# A minibinder against Flavobacterium nicotinic acid mononucleotide adenyltransferase

The starting design is a 79-residue minibinder that lays its N-terminal loop and a small sheet across the strands of nicotinic acid mononucleotide adenyltransferase from Flavobacterium. All complexes here are computed models, and all binding outcomes are predicted from them rather than measured.

Target sequence: MAKPILLFVLFLLCSCQVQHINQKKDKKMHGKWIEEYTLDTIRYKSIGRYKEGEPVKKWKYYANGKIIKKETYKKEYCKVHFYHPNGALQAKGITQLIEKGKDIHWFYSGEWEYFDTNKNLIINRLYDHGELISEKEIKNTKQ

Starting binder: LKRLRAASSKNFDINEPVFVYAEDEEEYDEVVSENTDEELKEIVADILGLSLDDYELSIAKVKKPNLFQIAVLATKKKR

Backbone model:
Amino acid sequence: MAKPILLFVLFLLCSCQVQHINQKKDKKMHGKWIEEYTLDTIRYKSIGRYKEGEPVKKWKYYANGKIIKKETYKKEYCKVHFYHPNGALQAKGITQLIEKGKDIHWFYSGEWEYFDTNKNLIINRLYDHGELISEKEIKNTKQ
Amino acid sequence: LKRLRAASSKNFDINEPVFVYAEDEEEYDEVVSENTDEELKEIVADILGLSLDDYELSIAKVKKPNLFQIAVLATKKKR
Repeated sequence: MAKPILLFVLFLLCSCQVQHINQKKDKKMHGKWIEEYTLDTIRYKSIGRYKEGEPVKKWKYYANGKIIKKETYKKEYCKVHFYHPNGALQAKGITQLIEKGKDIHWFYSGEWEYFDTNKNLIINRLYDHGELISEKEIKNTKQ
Repeated sequence: LKRLRAASSKNFDINEPVFVYAEDEEEYDEVVSENTDEELKEIVADILGLSLDDYELSIAKVKKPNLFQIAVLATKKKR
């Protein structure tokens, strides 16, 4: 019967997958990483990749299984999208990798746009090296 | 917990955790063992530039290989 063989193969495949996450190469985070923690009864999860200790490619962040943030790492910047609990875009902008002494961090940079739960733009912010430079509320006079 | 780092931007309008980091395990273990959760909230609030009069903080102590961090959720108390 093919059923016992199929179940055995599926079981083996699941076991192999677990051994290739959360690894280091030369003491630096490398490859696929899954990070989880619980904060105030909310289970947070992030899934992404590292290369030589630096985040690369796409990262996804979840709260209780719902997407709350996506990052797309490019060579010189990272595109960032935040999401409301209803799945609508909450904010978008970019971060840039900035070196200050020994610290290398991804700081907010340029224009950031913020949206209400109905997808209306409500706030523009301008950041320079992570510092908030200006903020403009978008007044909506609906008729 | 001398050189904890946070994301430079303070985007507390968005309900997402931020992090502070210890550079090494010994510093992390010492800070976490020597402070109550309420004391850690005070330390973290100071690092993040938050007033505990204005924000409710929740923390989680997150320790992984090469990652010694406190996850922080800051919620504004009043509008």

In the binder's loop, Arg5, Asp13 and Glu16 form salt bridges with target Asp103, Arg125 and Lys69, respectively, and Ile14 rests against target Phe82, Gln90 and Tyr114. Binder Pro17 and the sheet cover target Tyr37 and Leu39.

## The sheet face and N-terminal loop

The first variant combines S58E and A60R, and predicted binding is much weaker. Binder Ser58 originally lies against target Leu39 and Asp40, with Ala60 nearby, but the variant cannot be placed reliably. Repulsion from target Asp40 and crowding by the arginine are both plausible. The start remains the running best.

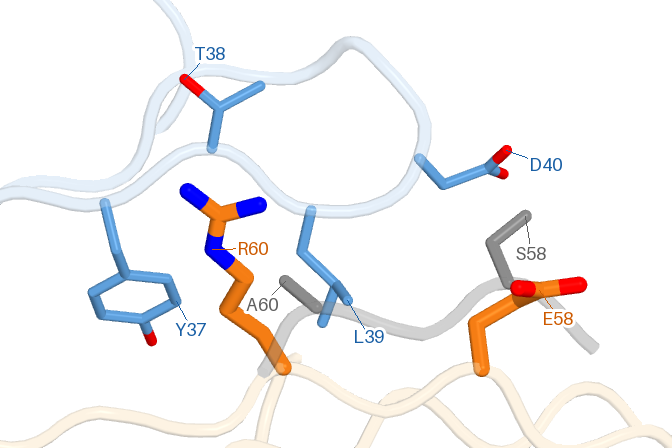
S58E and A60R near target Tyr37, Leu39 and Asp40, with old side chains gray, new ones orange and target residues blue. These views use one predicted model apiece and draw its polar contacts as dashes; the text goes by what most predictions agree on, which may be fewer bonds.

With R3Q, S8K, P17A and A60M, predicted affinity decreases, and the set is dropped. Binder Lys8 gains backbone hydrogen bonds to target Trp106 and Tyr108, while Gln3 only grazes the target. Binder Ala17 loses target Leu39, which Met60 now meets. The pose shifts and the sheet gives up contacts, which may outweigh the loop's gains.

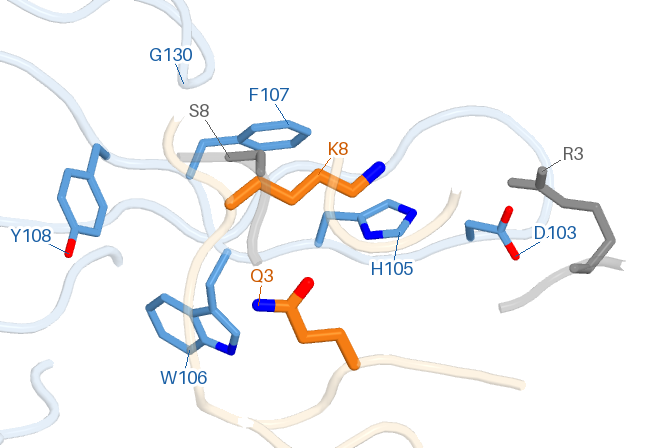
S8K and R3Q beside target His105, Trp106, Phe107 and Tyr108.

S8E with I14F comes out ahead in the prediction and becomes the running best. In a shifted pose, binder Glu8 trades contact with target Phe107 for a salt bridge to Lys69. Binder Phe14 keeps the isoleucine's partners and also reaches target Ala91 and Tyr108. Either the charge pairing or the broader nonpolar surface could be responsible.

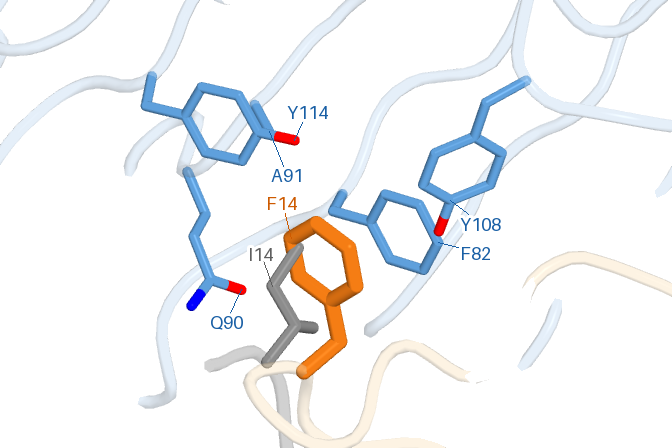
I14F among target Phe82, Gln90, Ala91, Tyr108 and Tyr114.

A6G with S58K leaves predicted affinity about the same and is not adopted. Binder position 6 makes no lasting contact either way. Binder Lys58 forms a salt bridge with target Asp40, but the pose moves and binder Pro17 leaves target Leu39, possibly offsetting that gain.

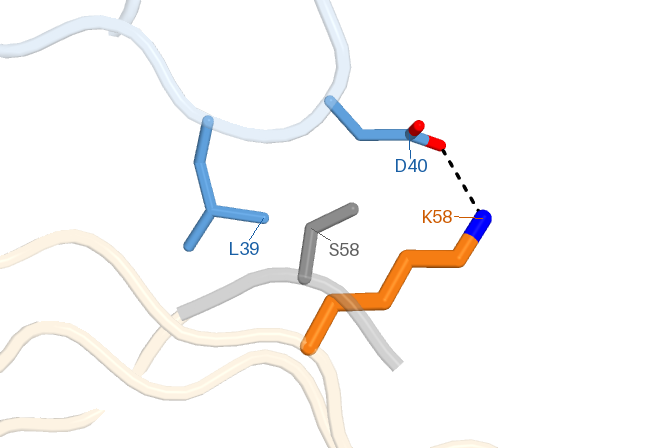
S58K beside target Leu39 and Asp40.

F12L and F19P together make predicted binding stronger, and both carry forward. Neither new residue holds a target contact, and the proline gives up the old ring's packing against target Tyr37. The benefit may be indirect: as the pose adjusts, binder Glu8, Tyr21 and Lys64 gain hydrogen bonds to target His105, Glu35 and the Glu36 backbone, respectively.

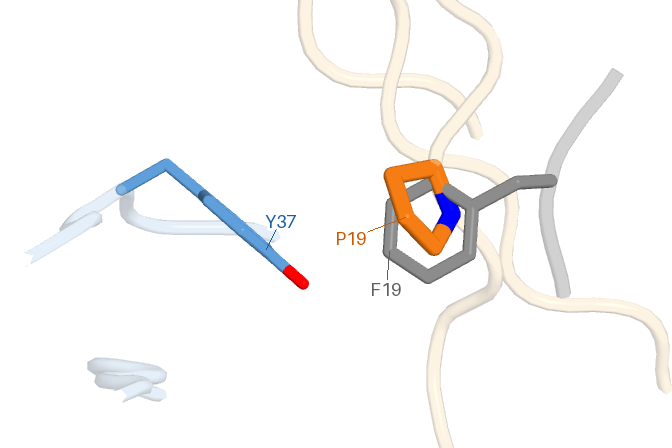
F19P next to target Tyr37.

The variant carrying A6G, E8D, S9P and S58K is more likely to bind, by the model, and becomes the running best. Binder Asp8 retains hydrogen bonds to target His105 and Trp106, Pro9 loses target Tyr108, and Lys58 turns a hydrogen bond with target Asp40 into a salt bridge. Binder Arg5 newly reaches target Ser46 and Tyr61. Flexible glycine and rigid proline may reshape the loop, but no substitution is isolated.

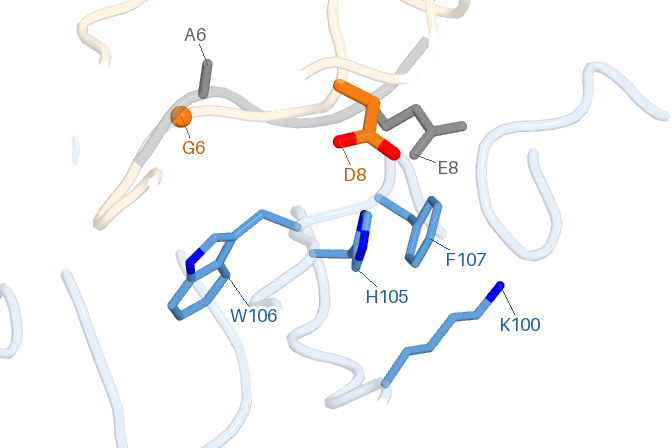
E8D and A6G near target His105, Trp106 and Phe107.

## The helix and the loop's side chains

E34K alone increases predicted affinity and joins the running best. This binder helix position has no stable target contact as either glutamate or lysine. Elsewhere, binder Arg5 gains target Tyr50 and binder Lys10 gains target Phe107, but the contacts do not explain how the charge reversal helps.

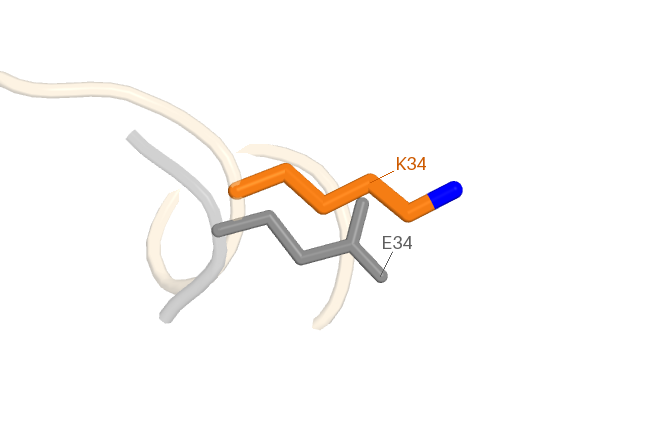
E34K on the binder, with no target residue close enough to draw.

D13F with A60N comes out behind in the prediction and is set aside. Binder Asp13 hydrogen-bonds to target Tyr108 and Tyr114 and pairs with Arg125; phenylalanine replaces those bonds with packing against target Phe82, Gln90 and Tyr114. Binder Asn60 adds a hydrogen bond to the target Thr38 backbone. Losing the polar network is a plausible cost.

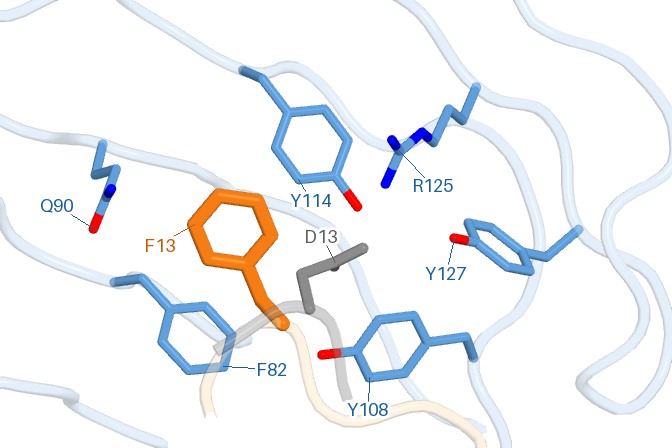
D13F among target Phe82, Gln90, Tyr108, Tyr114 and Arg125.

Predicted binding is weaker with A7G and L67F, so neither is kept. Binder Gly7 lacks the methyl group and no longer rests on target Tyr108, while Phe67 meets the same target residues as leucine, Trp33 and Glu35. Binder Leu4 and Arg5 also lose contacts, suggesting a loosened loop.

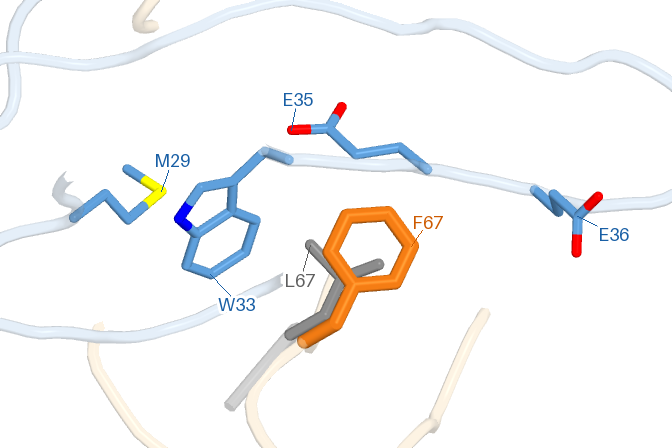
L67F beside target Met29, Trp33, Glu35 and Glu36.

R3W on its own sharply decreases predicted affinity and is discarded. Binder Arg3 lies against target Ile104, whereas tryptophan settles on target His105, and binder Asp8 loses its hydrogen bond to that histidine. Binder Leu4 and Arg5 also release target Tyr50 and Tyr73. The bulky ring appears to disturb its neighbors.

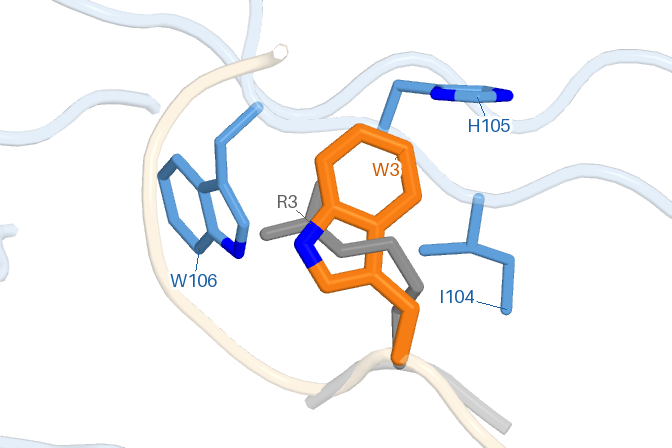
R3W near target Ile104, His105 and Trp106.

F14A leaves predicted binding essentially unchanged, and the running best keeps Phe14. Alanine still touches target Phe82 but not Gln90 or Ala91, while binder Asp13 picks up target Phe82 and Gln90. The ring therefore seems dispensable in this background, perhaps because its neighbor compensates.

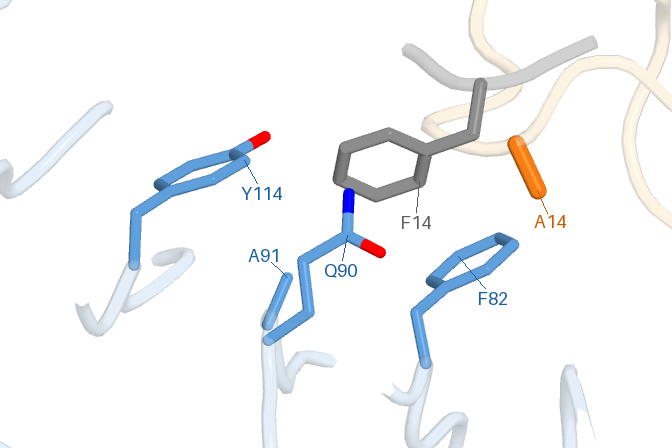
F14A beside target Phe82, Gln90, Ala91 and Tyr114.

With R5K and E16L, the design is less likely to bind, by the model, and the running best stands. Binder Arg5 pairs with target Glu35 and hydrogen-bonds to Ser46, Tyr50 and Tyr61 in an aromatic pocket. Lysine, lacking the flat, donor-rich guanidinium group, moves to target Glu54 and Ile104. Binder Leu16 exchanges the salt bridge to target Lys69 for contact with Ile68. Either loss could matter.

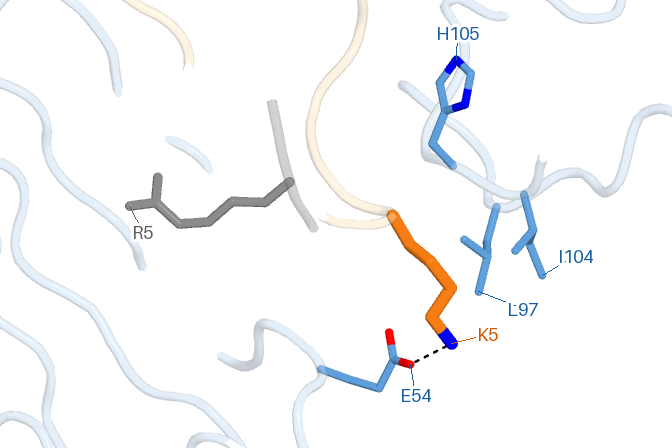
R5K near target Glu54, Ile104 and His105, with the old binder laid onto the new pose.

D13E weakens predicted binding and is not retained. Binder Glu13 still bonds to target Arg125 and Tyr114, but swaps the hydrogen bond with Tyr108 for one with Tyr127. Binder Leu4 and Asp8 lose hydrogen bonds to target Trp106. Since charge is preserved, the extra length probably displaces the loop.

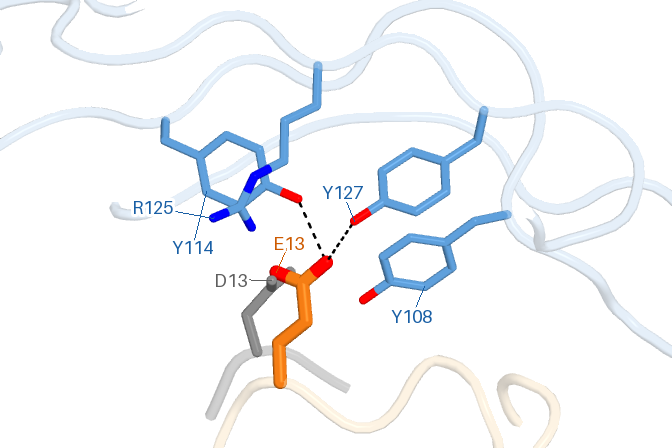
D13E among target Tyr108, Tyr114, Arg125 and Tyr127.

## Contacts spanning loop and sheet

Combining D8G, Y21D, A60L and L67F puts the design far behind in the prediction, and none is kept. In the running best, binder Asp8 holds target His105 and Trp106, and Tyr21 hydrogen-bonds to target Glu35 and Tyr50. The variant has no dependable placement. A freer loop, or repulsion between binder Asp21 and target Glu35, could contribute.

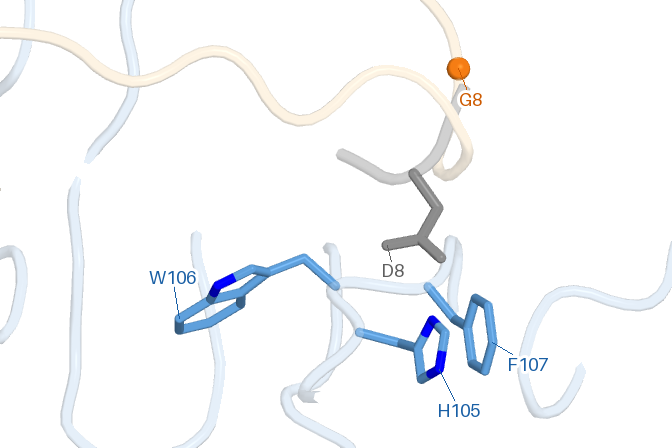
D8G near target His105, Trp106 and Phe107, with the variant laid onto the earlier pose.

L12F, D13E, P17K and L67F together give much weaker predicted binding and are dropped. Binder Phe12 finds no lasting partner, Glu13 preserves the aspartate's polar bonds, and Phe67 adds target Asn22. Binder Lys17 trades target Leu39 for Ile68, and Arg5 loses some aromatic packing. D13E is unfavorable alone, but its share here is unclear.

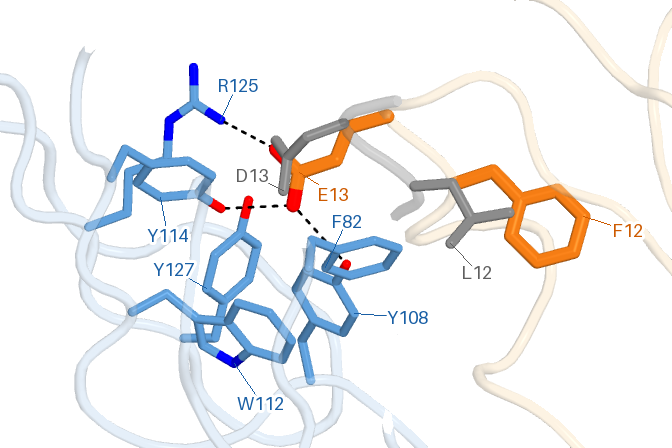
D13E and L12F near target Phe82, Tyr108, Tyr114 and Arg125.

Predicted affinity falls steeply with E16Y, P17L, N66Q and L73W, leaving the running best unchanged. The model finds no convincing arrangement. The substitutions remove the charge facing target Lys69, replace the proline against target Tyr37, lengthen the amide bonded to target Asn22 and add bulk near target Leu39. Their effects cannot be separated.

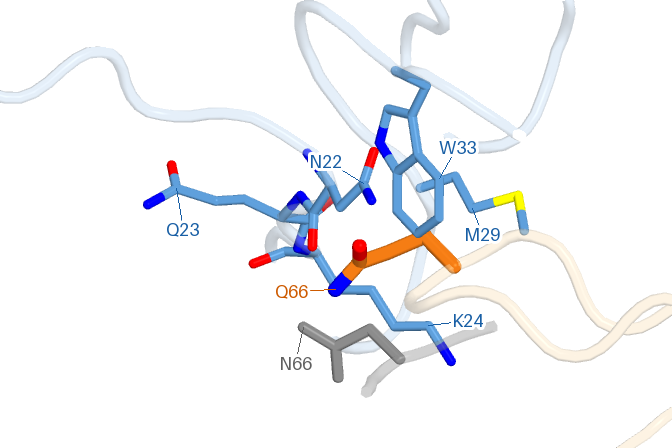
N66Q near target Asn22, Gln23 and Lys24, with the variant laid onto the earlier pose.

A7L, K10D, F14M and Y21F make the design far less likely to bind, by the model, and are not adopted. Binder Leu7 and Met14 keep broadly similar packing. However, binder Asp10 loses the salt bridge to target Glu131, and Phe21 lacks the hydroxyl that bonds to target Glu35 and Tyr50. These polar losses offer a possible explanation.

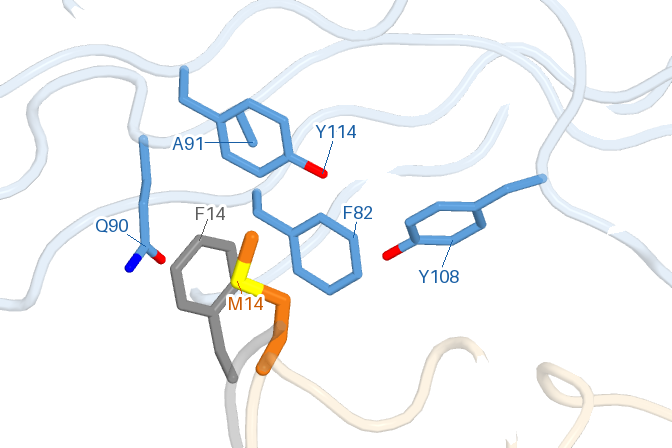
F14M among target Phe82, Gln90, Ala91 and Tyr114.

D13V with K64A greatly decreases predicted affinity and is also set aside. Binder Val13 touches target Phe82, Ala91 and Tyr114 but cannot reproduce the aspartate's polar bonds. Binder Ala64 loses the hydrogen bond to the target Glu36 backbone, so loop and sheet may both contribute.

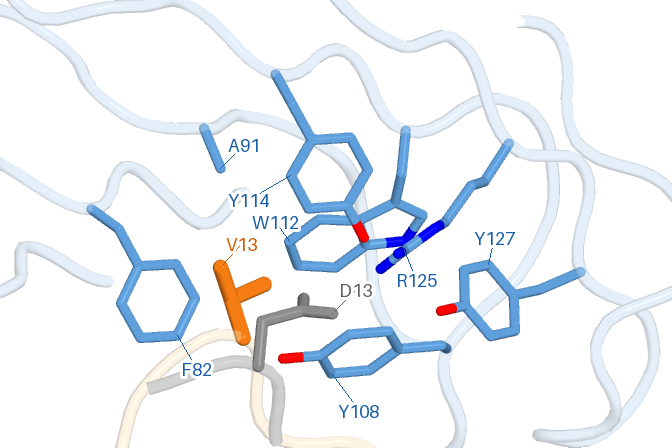
D13V among target Phe82, Ala91, Tyr114 and Arg125.

## The whole interface

The overall best is the design reached with E34K, which also carries A6G, S8D, S9P, F12L, I14F, F19P and S58K relative to the start. Its predicted binding is far stronger than the starting design's, and its interface is modeled with confidence.

Final binder: LKRLRGADPKNLDFNEPVPVYAEDEEEYDEVVSKNTDEELKEIVADILGLSLDDYELKIAKVKKPNLFQIAVLATKKKR

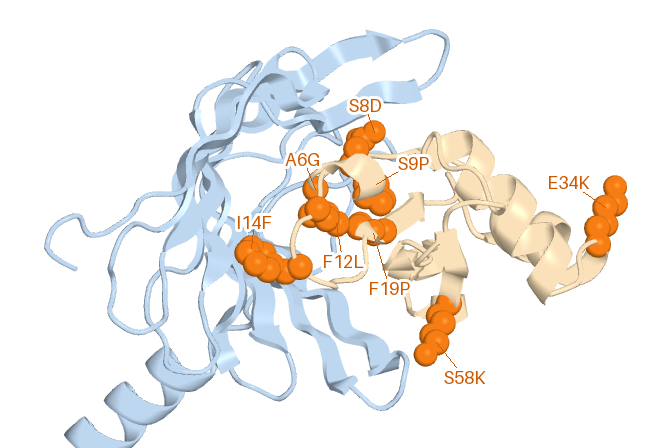
The final complex, with the target pale blue, the binder pale orange and side chains that differ from the start as orange spheres.

The predictions favor a loop with closely matched polar groups. Binder Arg5 fills the aromatic pocket beside target Glu35, Asp8 bonds to target His105 and Trp106, and the short Asp13 links target Tyr108, Tyr114 and Arg125. Binder Lys10, Glu16 and Lys58 complement target Glu131, Lys69 and Asp40, although none is tested alone.

Around the sheet, the favored design keeps compact binder Pro17 and Ala60 over target Leu39, with hydrogen bonds from binder Tyr21 and Lys64. Binder position 14 tolerates alanine, and lysine is preferred to glutamate at 34 without direct contact. The predictions argue most directly against tryptophan at binder position 3 and glutamate at 13. On evidence from combined substitutions only, they also disfavor nonpolar residues at 13, larger residues at 60, phenylalanine at 67 and replacing Pro17.